# Side-chain changes in a minibinder for endoribonuclease YbeY

The starting design is a 65-residue, three-helix minibinder that rests its first two helices against endoribonuclease YbeY from Ferrovum. All structures and binding effects described here are computed, and none is measured.

Target sequence: MAEPHRFHLHLTVQRASRSSLQPSEGQIRQWLRHALRRSAMITVRLVDRPEGRSLNQTFRHKDYPTNVLTFPYPDENPRASTRLHGDLVLCAPVIKAEARLQHKPLLNHYAHLLIHGMLHLQGYDHENETEATLMETLEIDLLTQLSIPNPYLDCPAHG

Starting design: MSLEQLMGKYLSLIFKLLDEVFKLHPNASDGELSKLYPEVIKAFYKFRKEGDKNFYEKVFKEFDQ

Predicted starting complex, target first:
Amino acid sequence: MAEPHRFHLHLTVQRASRSSLQPSEGQIRQWLRHALRRSAMITVRLVDRPEGRSLNQTFRHKDYPTNVLTFPYPDENPRASTRLHGDLVLCAPVIKAEARLQHKPLLNHYAHLLIHGMLHLQGYDHENETEATLMETLEIDLLTQLSIPNPYLDCPAHG
Amino acid sequence: MSLEQLMGKYLSLIFKLLDEVFKLHPNASDGELSKLYPEVIKAFYKFRKEGDKNFYEKVFKEFDQ
């Protein structure tokens, strides 16, 4: 019984951002592998606001830079075993501004967004309240295992 | 092929183009890049229906001119 089967992650990191304090490829790999539920080929592209805005406008019809764009790709190789292929585009200065506004460590915010995007690429969704709750619960569990505080913990009035 | 598969193919090409623009303009301001990136994407769409082995050459020629 081989429980520690390792899903394989083929990671490419493209750095198209002048923002400081970007995570290392090793950190990105660690966070994506932590959320990995099947073998995957993932490109992570770090961009500045001009590119992020242009991509969001082109592919989501929204004229502003967003923190993370996820692009799932169906594999064109129908004979291979099921393998995830997708891209995550992270707008580094938006992520940096969000971390500052939310008073959280920048690398913790990157970890959350990369895990969030990785779950999206694997088919998790948050289109309704039930799906959002399930996805957030999984994100919190994964982040807790990395010693990263719950990113959704800011309204614990009854809690 | 699905629309999602077609978009994935084009996105990979767009990333390659945008990466080259970024590398070729290391000192461009955000204001300059904000004008340049939409033109790169526009050029991509202008030549995408010619999509064959000449596509990259035509798009890169437009940038060099």

On binder helix 1, Met7 and Leu11 meet an aromatic patch formed by target Phe59, Phe71 and Tyr73. Phe15 lies against the target's strands, and Asp19 pairs with target Arg45. The following loop offers its backbone to target Arg18, and helix 2 runs along target Pro50, Glu51 and Ser54.

Each step alters the incumbent, the best design so far, and is compared with it. Residues belong to the binder unless assigned to the target.

## Step 1: D30V/P38H

In helix 2, Asp30 rests on target Pro50 near the similarly charged target Asp48, and Pro38 grazes target Ser54. What happens when they become valine and histidine?

Prediction: Computed affinity falls sharply. The variant cannot be placed reliably on the target, so no contacts reveal which change is responsible.

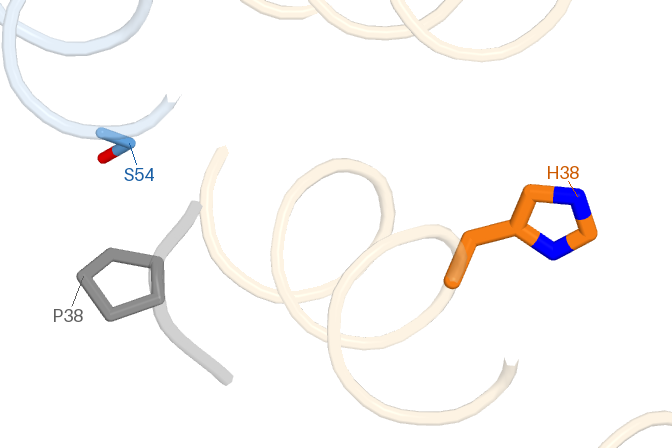
P38H overlaid on the earlier pose beside target Ser54, with the old side chain gray, the new one orange and target residues blue. The close-ups each come from a single predicted structure, whose polar contacts are dashed; a bond that most other predictions lack is treated as absent in the text.

## Step 2: F15N/F22R/D64L

Phe15 contacts target Arg45, Leu55, Asp87 and Val89, while Phe22 covers the target loop from Ala16 to Arg18. Asp64, in helix 3, has no lasting partner. How do asparagine, arginine and leucine fare in their places?

Prediction: The set is predicted to be strongly deleterious, and its placement is uncertain. Asparagine may underfill the Phe15 site, and Arg22 may repel target Arg18.

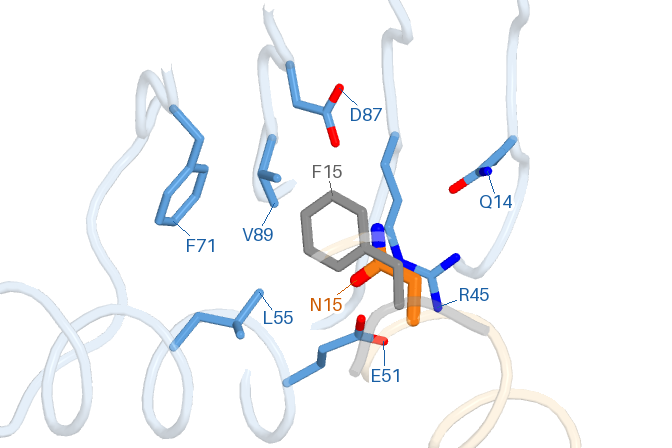
F15N among target Gln14, Arg45, Glu51, Leu55, Phe71, Asp87 and Val89.

## Step 3: P38S

What if Pro38, with its light touch on target Ser54, alone becomes serine?

Prediction: The variant is predicted to bind more weakly, with no dependable pose. Serine normally strains a helix less than proline, so the cost may lie in lost nonpolar bulk.

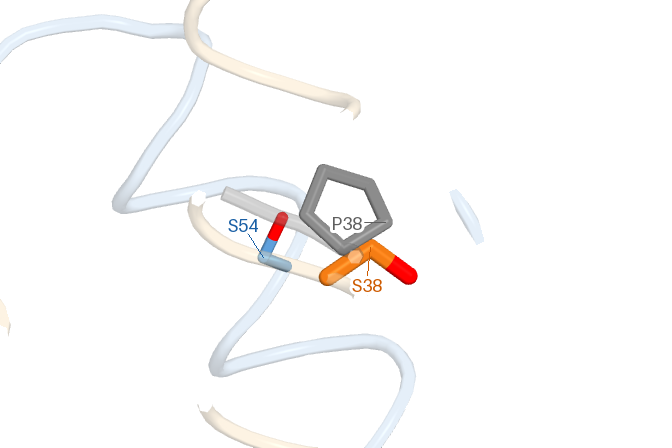
P38S next to target Ser54.

## Step 4: Q5K/L11A/D30H

Gln5 leans on target Pro74, Leu11 on the aromatic patch and Asp30 on target Pro50. What follows from substituting lysine, alanine and histidine?

Prediction: These changes are computed to be highly unfavorable. No trustworthy arrangement emerges. Alanine may surrender leucine's contacts while offering nothing in return, although the other changes could also contribute.

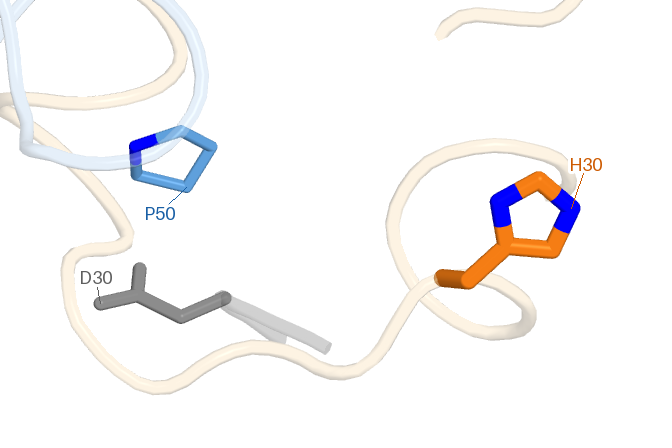
D30H superimposed on the earlier pose, with target Pro50.

## Step 5: N27D

Asn27, in the loop after helix 1, only brushes target Arg18. What does aspartate do here?

Prediction: It is predicted to impair binding severely, leaving the pose unresolved. An acid near arginine looks attractive, but it might disturb the loop whose backbone holds that target residue.

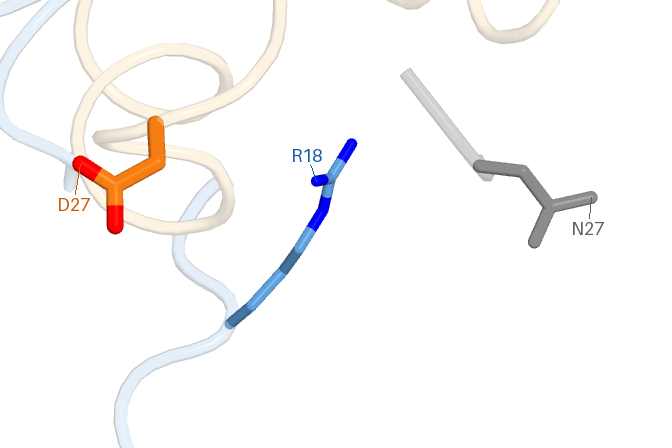
N27D placed on the earlier pose near target Arg18.

## Step 6: L3D

Leu3, at the start of helix 1, makes no consistent contact with the target. How does aspartate compare?

Prediction: The change is computed to be favorable, and L3D is carried forward. Asp3 also lacks a regular partner, so contacts do not explain the gain. Its negative charge may stabilize the helix's amino end.

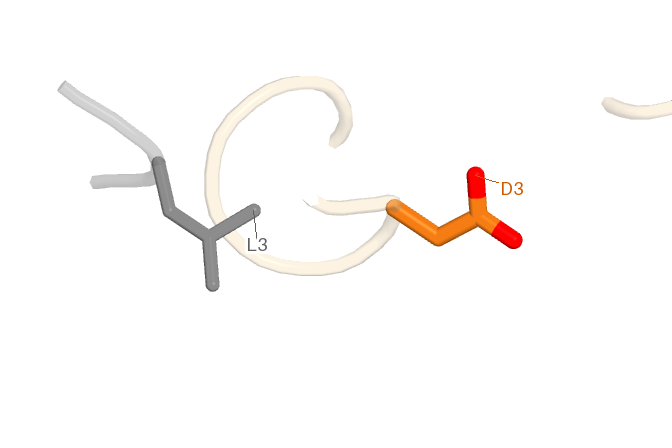
L3D with the old binder laid onto the new pose and no target residue near enough to draw.

## Step 7: K9H/F15Y/F22V

Lys9 has no stable partner, Phe15 sits against the target's strands, and Phe22 covers the loop bearing target Arg18. What comes of histidine, tyrosine and valine?

Prediction: Modelled affinity falls steeply, and the binder's position becomes unclear. Tyrosine's hydroxyl may be hard to accommodate near target Val89, or valine may cover too little of the loop.

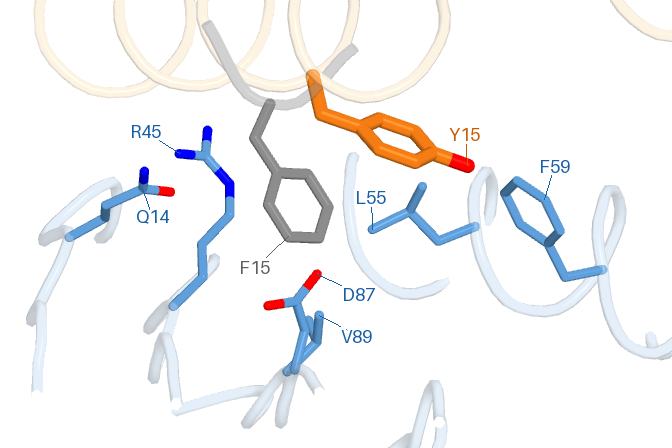
F15Y on the earlier pose, amid target Gln14, Arg45, Leu55, Phe59, Asp87 and Val89.

## Step 8: M7I/D19V/A28Y

Met7 touches target Phe59, Asp19 forms a salt bridge with target Arg45, and the Ala28 backbone hydrogen-bonds to target Arg18. What if they become isoleucine, valine and tyrosine?

Prediction: This variant is predicted to bind far more weakly and has no reliable pose. Valine cannot keep the salt bridge, which is one plausible cause.

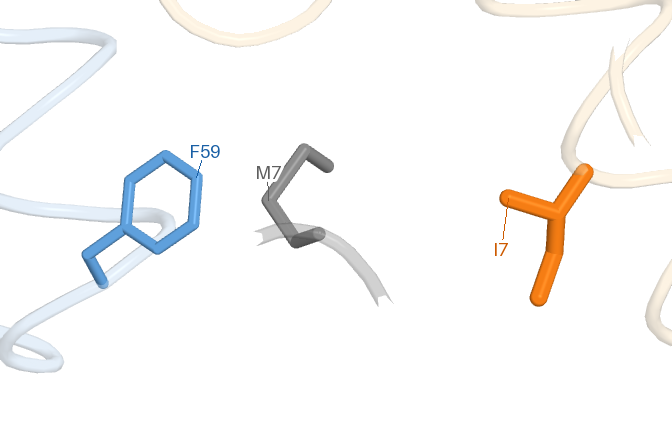
M7I overlaid on the earlier pose beside target Phe59.

## Step 9: L11S/Y45L

Leu11 lies against target Phe59, Phe71 and Tyr73, while Tyr45 in helix 2 skims target Thr58 and Phe59. What do serine and leucine bring?

Prediction: The pair is predicted to improve binding greatly and joins the incumbent. Ser11 hydrogen-bonds to target Asp87, Leu45 settles on target Phe59, and the binder repositions. Asp3 now reaches target Phe59, Glu4 forms a salt bridge with target Arg60, and Lys9 meets target Tyr73. In exchange, Phe22 leaves target Ala16 and Ser17, and His25 loses its backbone bond to target Arg18. A small polar residue at 11 may permit this new seating, but neither change is tested alone.

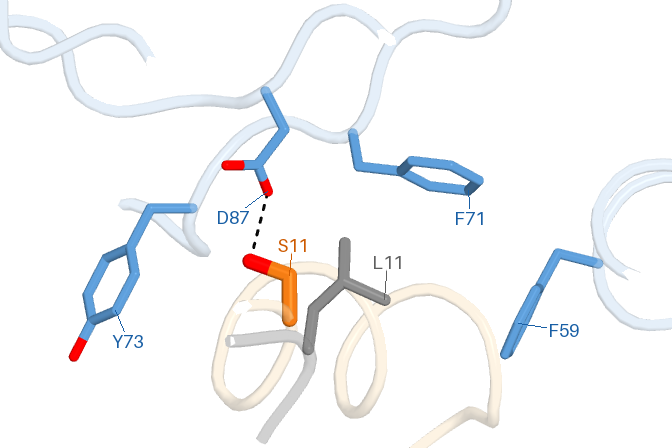
L11S with target Phe59, Phe71, Tyr73 and Asp87.

## Step 10: S11T/L45Q

With Ser11 bonded to target Asp87 and Leu45 against target Phe59, how do threonine and glutamine perform?

Prediction: Together they are computed to be very unfavorable. Thr11 keeps the hydrogen bond and presses on target Asp87, but Gln45 only skims target Thr58 and Phe59, and Ile41 loses that ring. Poorer nonpolar cover of target Phe59 is a likely cause, though threonine's extra methyl may also crowd its site.

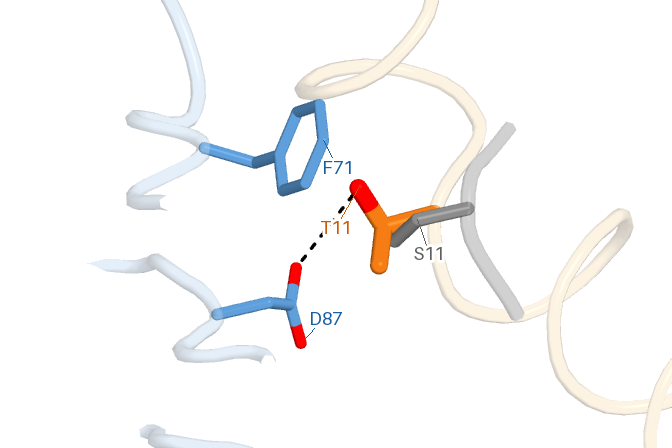
S11T beside target Phe71 and Asp87.

## Step 11: M7F

Met7 now nestles among target Leu55, Phe59 and Phe71. What is the effect of phenylalanine?

Prediction: Expected affinity falls. Phe7 keeps those neighbors, but Asp3 parts from target Phe59 and Lys9 from target Pro74. A rigid ring probably fits less easily than flexible methionine, nudging helix 1.

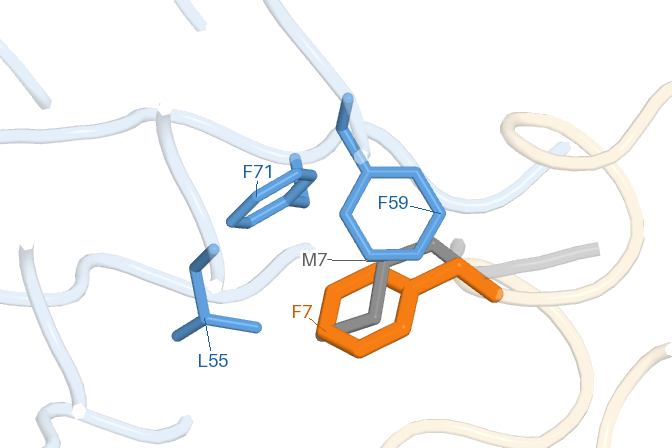
M7F among target Leu55, Phe59 and Phe71.

## Step 12: D3E/M7L/F22R

Asp3 contacts target Phe59, Met7 occupies its hydrophobic site, and Phe22 rests on target Arg18. What happens with glutamate, leucine and arginine?

Prediction: The combination is predicted to be markedly deleterious. Glu3 scarcely reaches target Thr58 and Phe59, Leu7 misses target Leu55, and Arg22 touches target Ala16 while approaching target Arg45. Looser packing and repulsion between the arginines may both count.

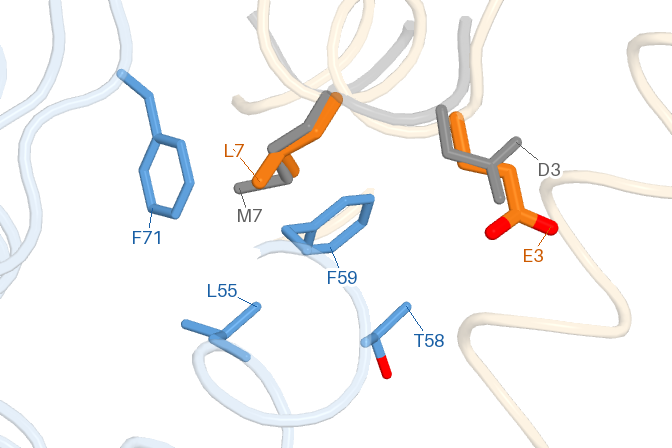
M7L and D3E with target Leu55, Thr58, Phe59 and Phe71.

## Step 13: S34N

Ser34, in helix 2, makes glancing contact with target Pro50, Arg53 and Ser54. How does asparagine fare?

Prediction: It is predicted to be neutral, so Ser34 stays. Asn34 lies against target Pro50 and Arg53 and hydrogen-bonds to the latter. That bond may simply replace one with water.

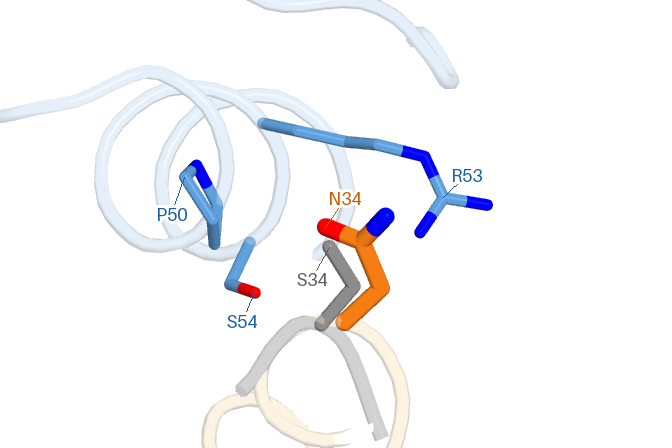
S34N near target Pro50, Arg53 and Ser54.

## Step 14: D30I/L33A/I41A

Asp30 and Leu33 both meet target Pro50, and Ile41 meets target Phe59. What results from an isoleucine and two alanines?

Prediction: Computed affinity falls a long way, and no clear pose remains. The alanines probably strip helix 2 of nonpolar support, though their effect cannot be separated from that of D30I.

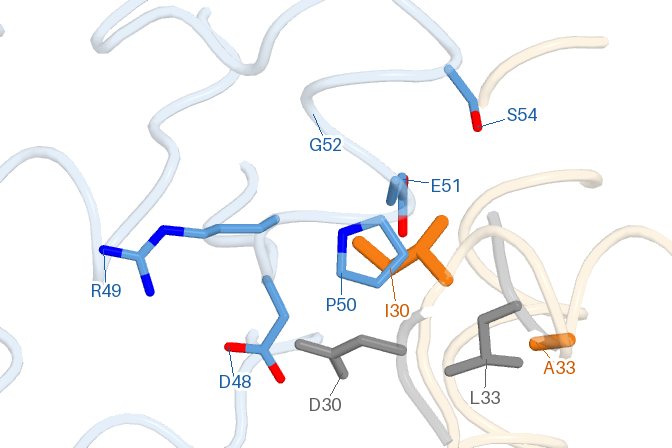
D30I and L33A on the earlier pose, with target Asp48, Arg49, Pro50, Glu51, Gly52 and Ser54.

## Step 15: D3M

Asp3 sits against the ring of target Phe59. What if it becomes methionine?

Prediction: The change is predicted to impair binding. Met3 contacts target Thr58 and Phe59, and Ile14 gains contact with that ring while Leu45 loses it. As with leucine earlier, a nonpolar residue may suit this helix end less well than aspartate.

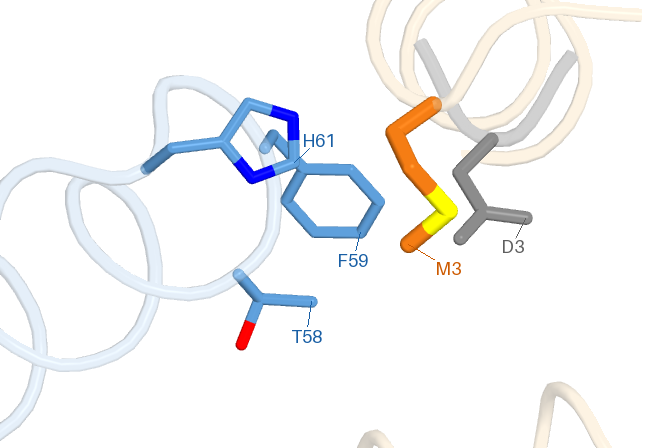
D3M beside target Thr58, Phe59 and His61.

## Step 16: F22K/G31D/P38V

Phe22 leans on target Arg18, Gly31 in helix 2 has no regular partner, and Pro38 rests on target Ser54. How do lysine, aspartate and valine compare?

Prediction: This variant is predicted to bind more tightly and becomes the incumbent. Lys22 forms a salt bridge with target Asp48, Asp31 forms another with target Arg53, and Val38 keeps the contact with target Ser54. Ser34 now sits against target Pro50 and hydrogen-bonds to its backbone. These gains may outweigh the repulsion from having Lys22 near target Arg18 and Asp19 near target Glu51, but no single change can take the credit.

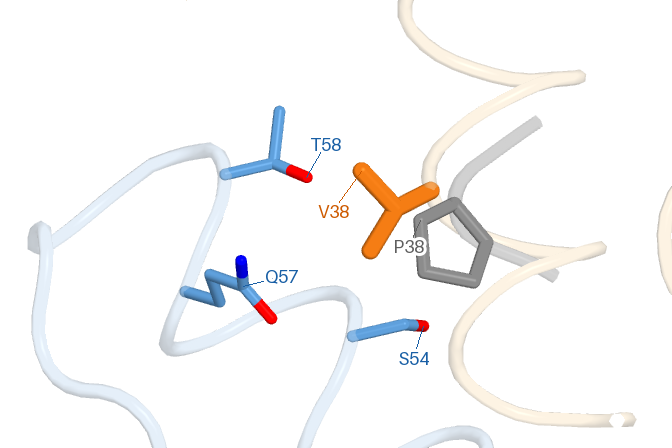
P38V with target Ser54, Gln57 and Thr58.

## Step 17: K22Y

Lys22 pairs with target Asp48 while lying near the positive target Arg18. What does tyrosine do instead?

Prediction: Modelled affinity is essentially unchanged, and Lys22 is retained. Tyr22 hydrogen-bonds to target Arg18. The new bond and the relief of repulsion may balance the lost salt bridge.

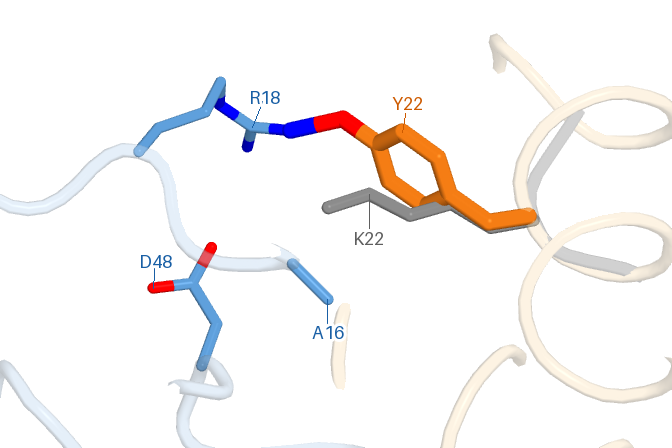
K22Y among target Ala16, Arg18 and Asp48.

## Step 18: M7V/L18W/S34Y

Met7 touches target Phe59 and Phe71, Leu18 lies on target Glu51, and Ser34 bonds to target Pro50. What follows from valine, tryptophan and tyrosine?

Prediction: The set is computed to be strongly unfavorable. Val7 keeps its partners, and Trp18 adds target Leu55. Tyr34 spreads over target Pro50, Arg53, Ser54 and Gln57, trading the backbone bond for one to target Asp63. However, Phe15 loses target Asp87 and Tyr37 loses target Ser54, suggesting that the larger rings wedge the surfaces apart.

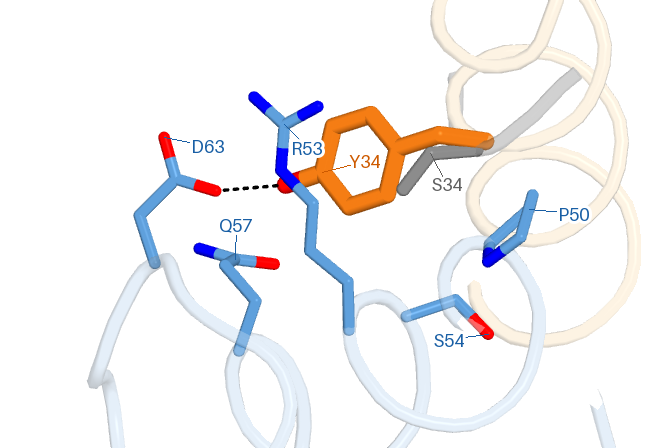
S34Y with target Pro50, Arg53, Ser54, Gln57 and Asp63.

## Step 19: V38T

Val38 rests against target Ser54. How does the similarly shaped threonine perform?

Prediction: The swap is predicted to be neutral, and the incumbent stands. Thr38 makes side-chain and backbone hydrogen bonds with target Ser54. Given serine's earlier result, bulk may matter more here than a hydroxyl.

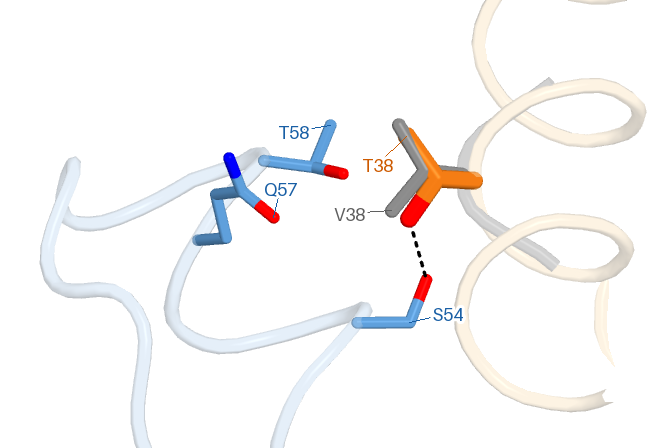
V38T beside target Ser54, Gln57 and Thr58.

## The final design

The best design is the variant from step 16, which carries L3D/L11S/F22K/G31D/P38V/Y45L. It is predicted to bind far more tightly than the start, and its interface is modelled with confidence.

Final sequence: MSDEQLMGKYSSLIFKLLDEVKKLHPNASDDELSKLYVEVIKAFLKFRKEGDKNFYEKVFKEFDQ

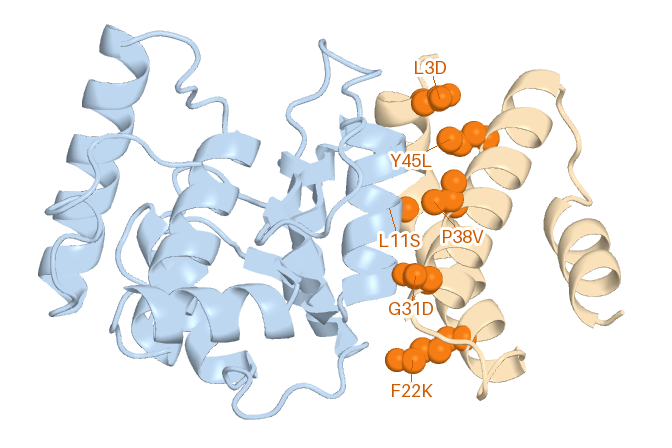
The final complex, with the target pale blue, the binder pale orange and side chains that differ from the start as orange spheres.

## What does this target want from a binder?

The predictions favor nonpolar cover for target Phe59, supplied by flexible Met7 together with Ile41 and Leu45. They also favor a small hydrogen-bond donor, Ser11, facing target Asp87, with Phe15 against the strands and Leu18, Leu33 and Tyr37 around target Pro50 and Glu51. Most of these preferences rest on grouped changes or modelled contacts alone.

Around this core, the favored design matches charges: Glu4, Asp19 and Asp31 pair with target Arg60, Arg45 and Arg53, while Lys9 and Lys22 pair with target Glu76 and Asp48. Aspartate is preferred at position 3. Tyrosine serves about as well as lysine at 22, asparagine as serine at 34, and threonine as valine at 38.

The predictions argue against phenylalanine at 7, leucine or methionine at 3 and, in the starting design, aspartate at 27 or serine at 38. They also disfavor combinations that replace Phe15, Asp19 or Asp30, put arginine at 22, remove nonpolar bulk from helix 2, or crowd positions 18 and 34 with large rings. Extra contacts at one position are a poor guide when they cost established ones elsewhere.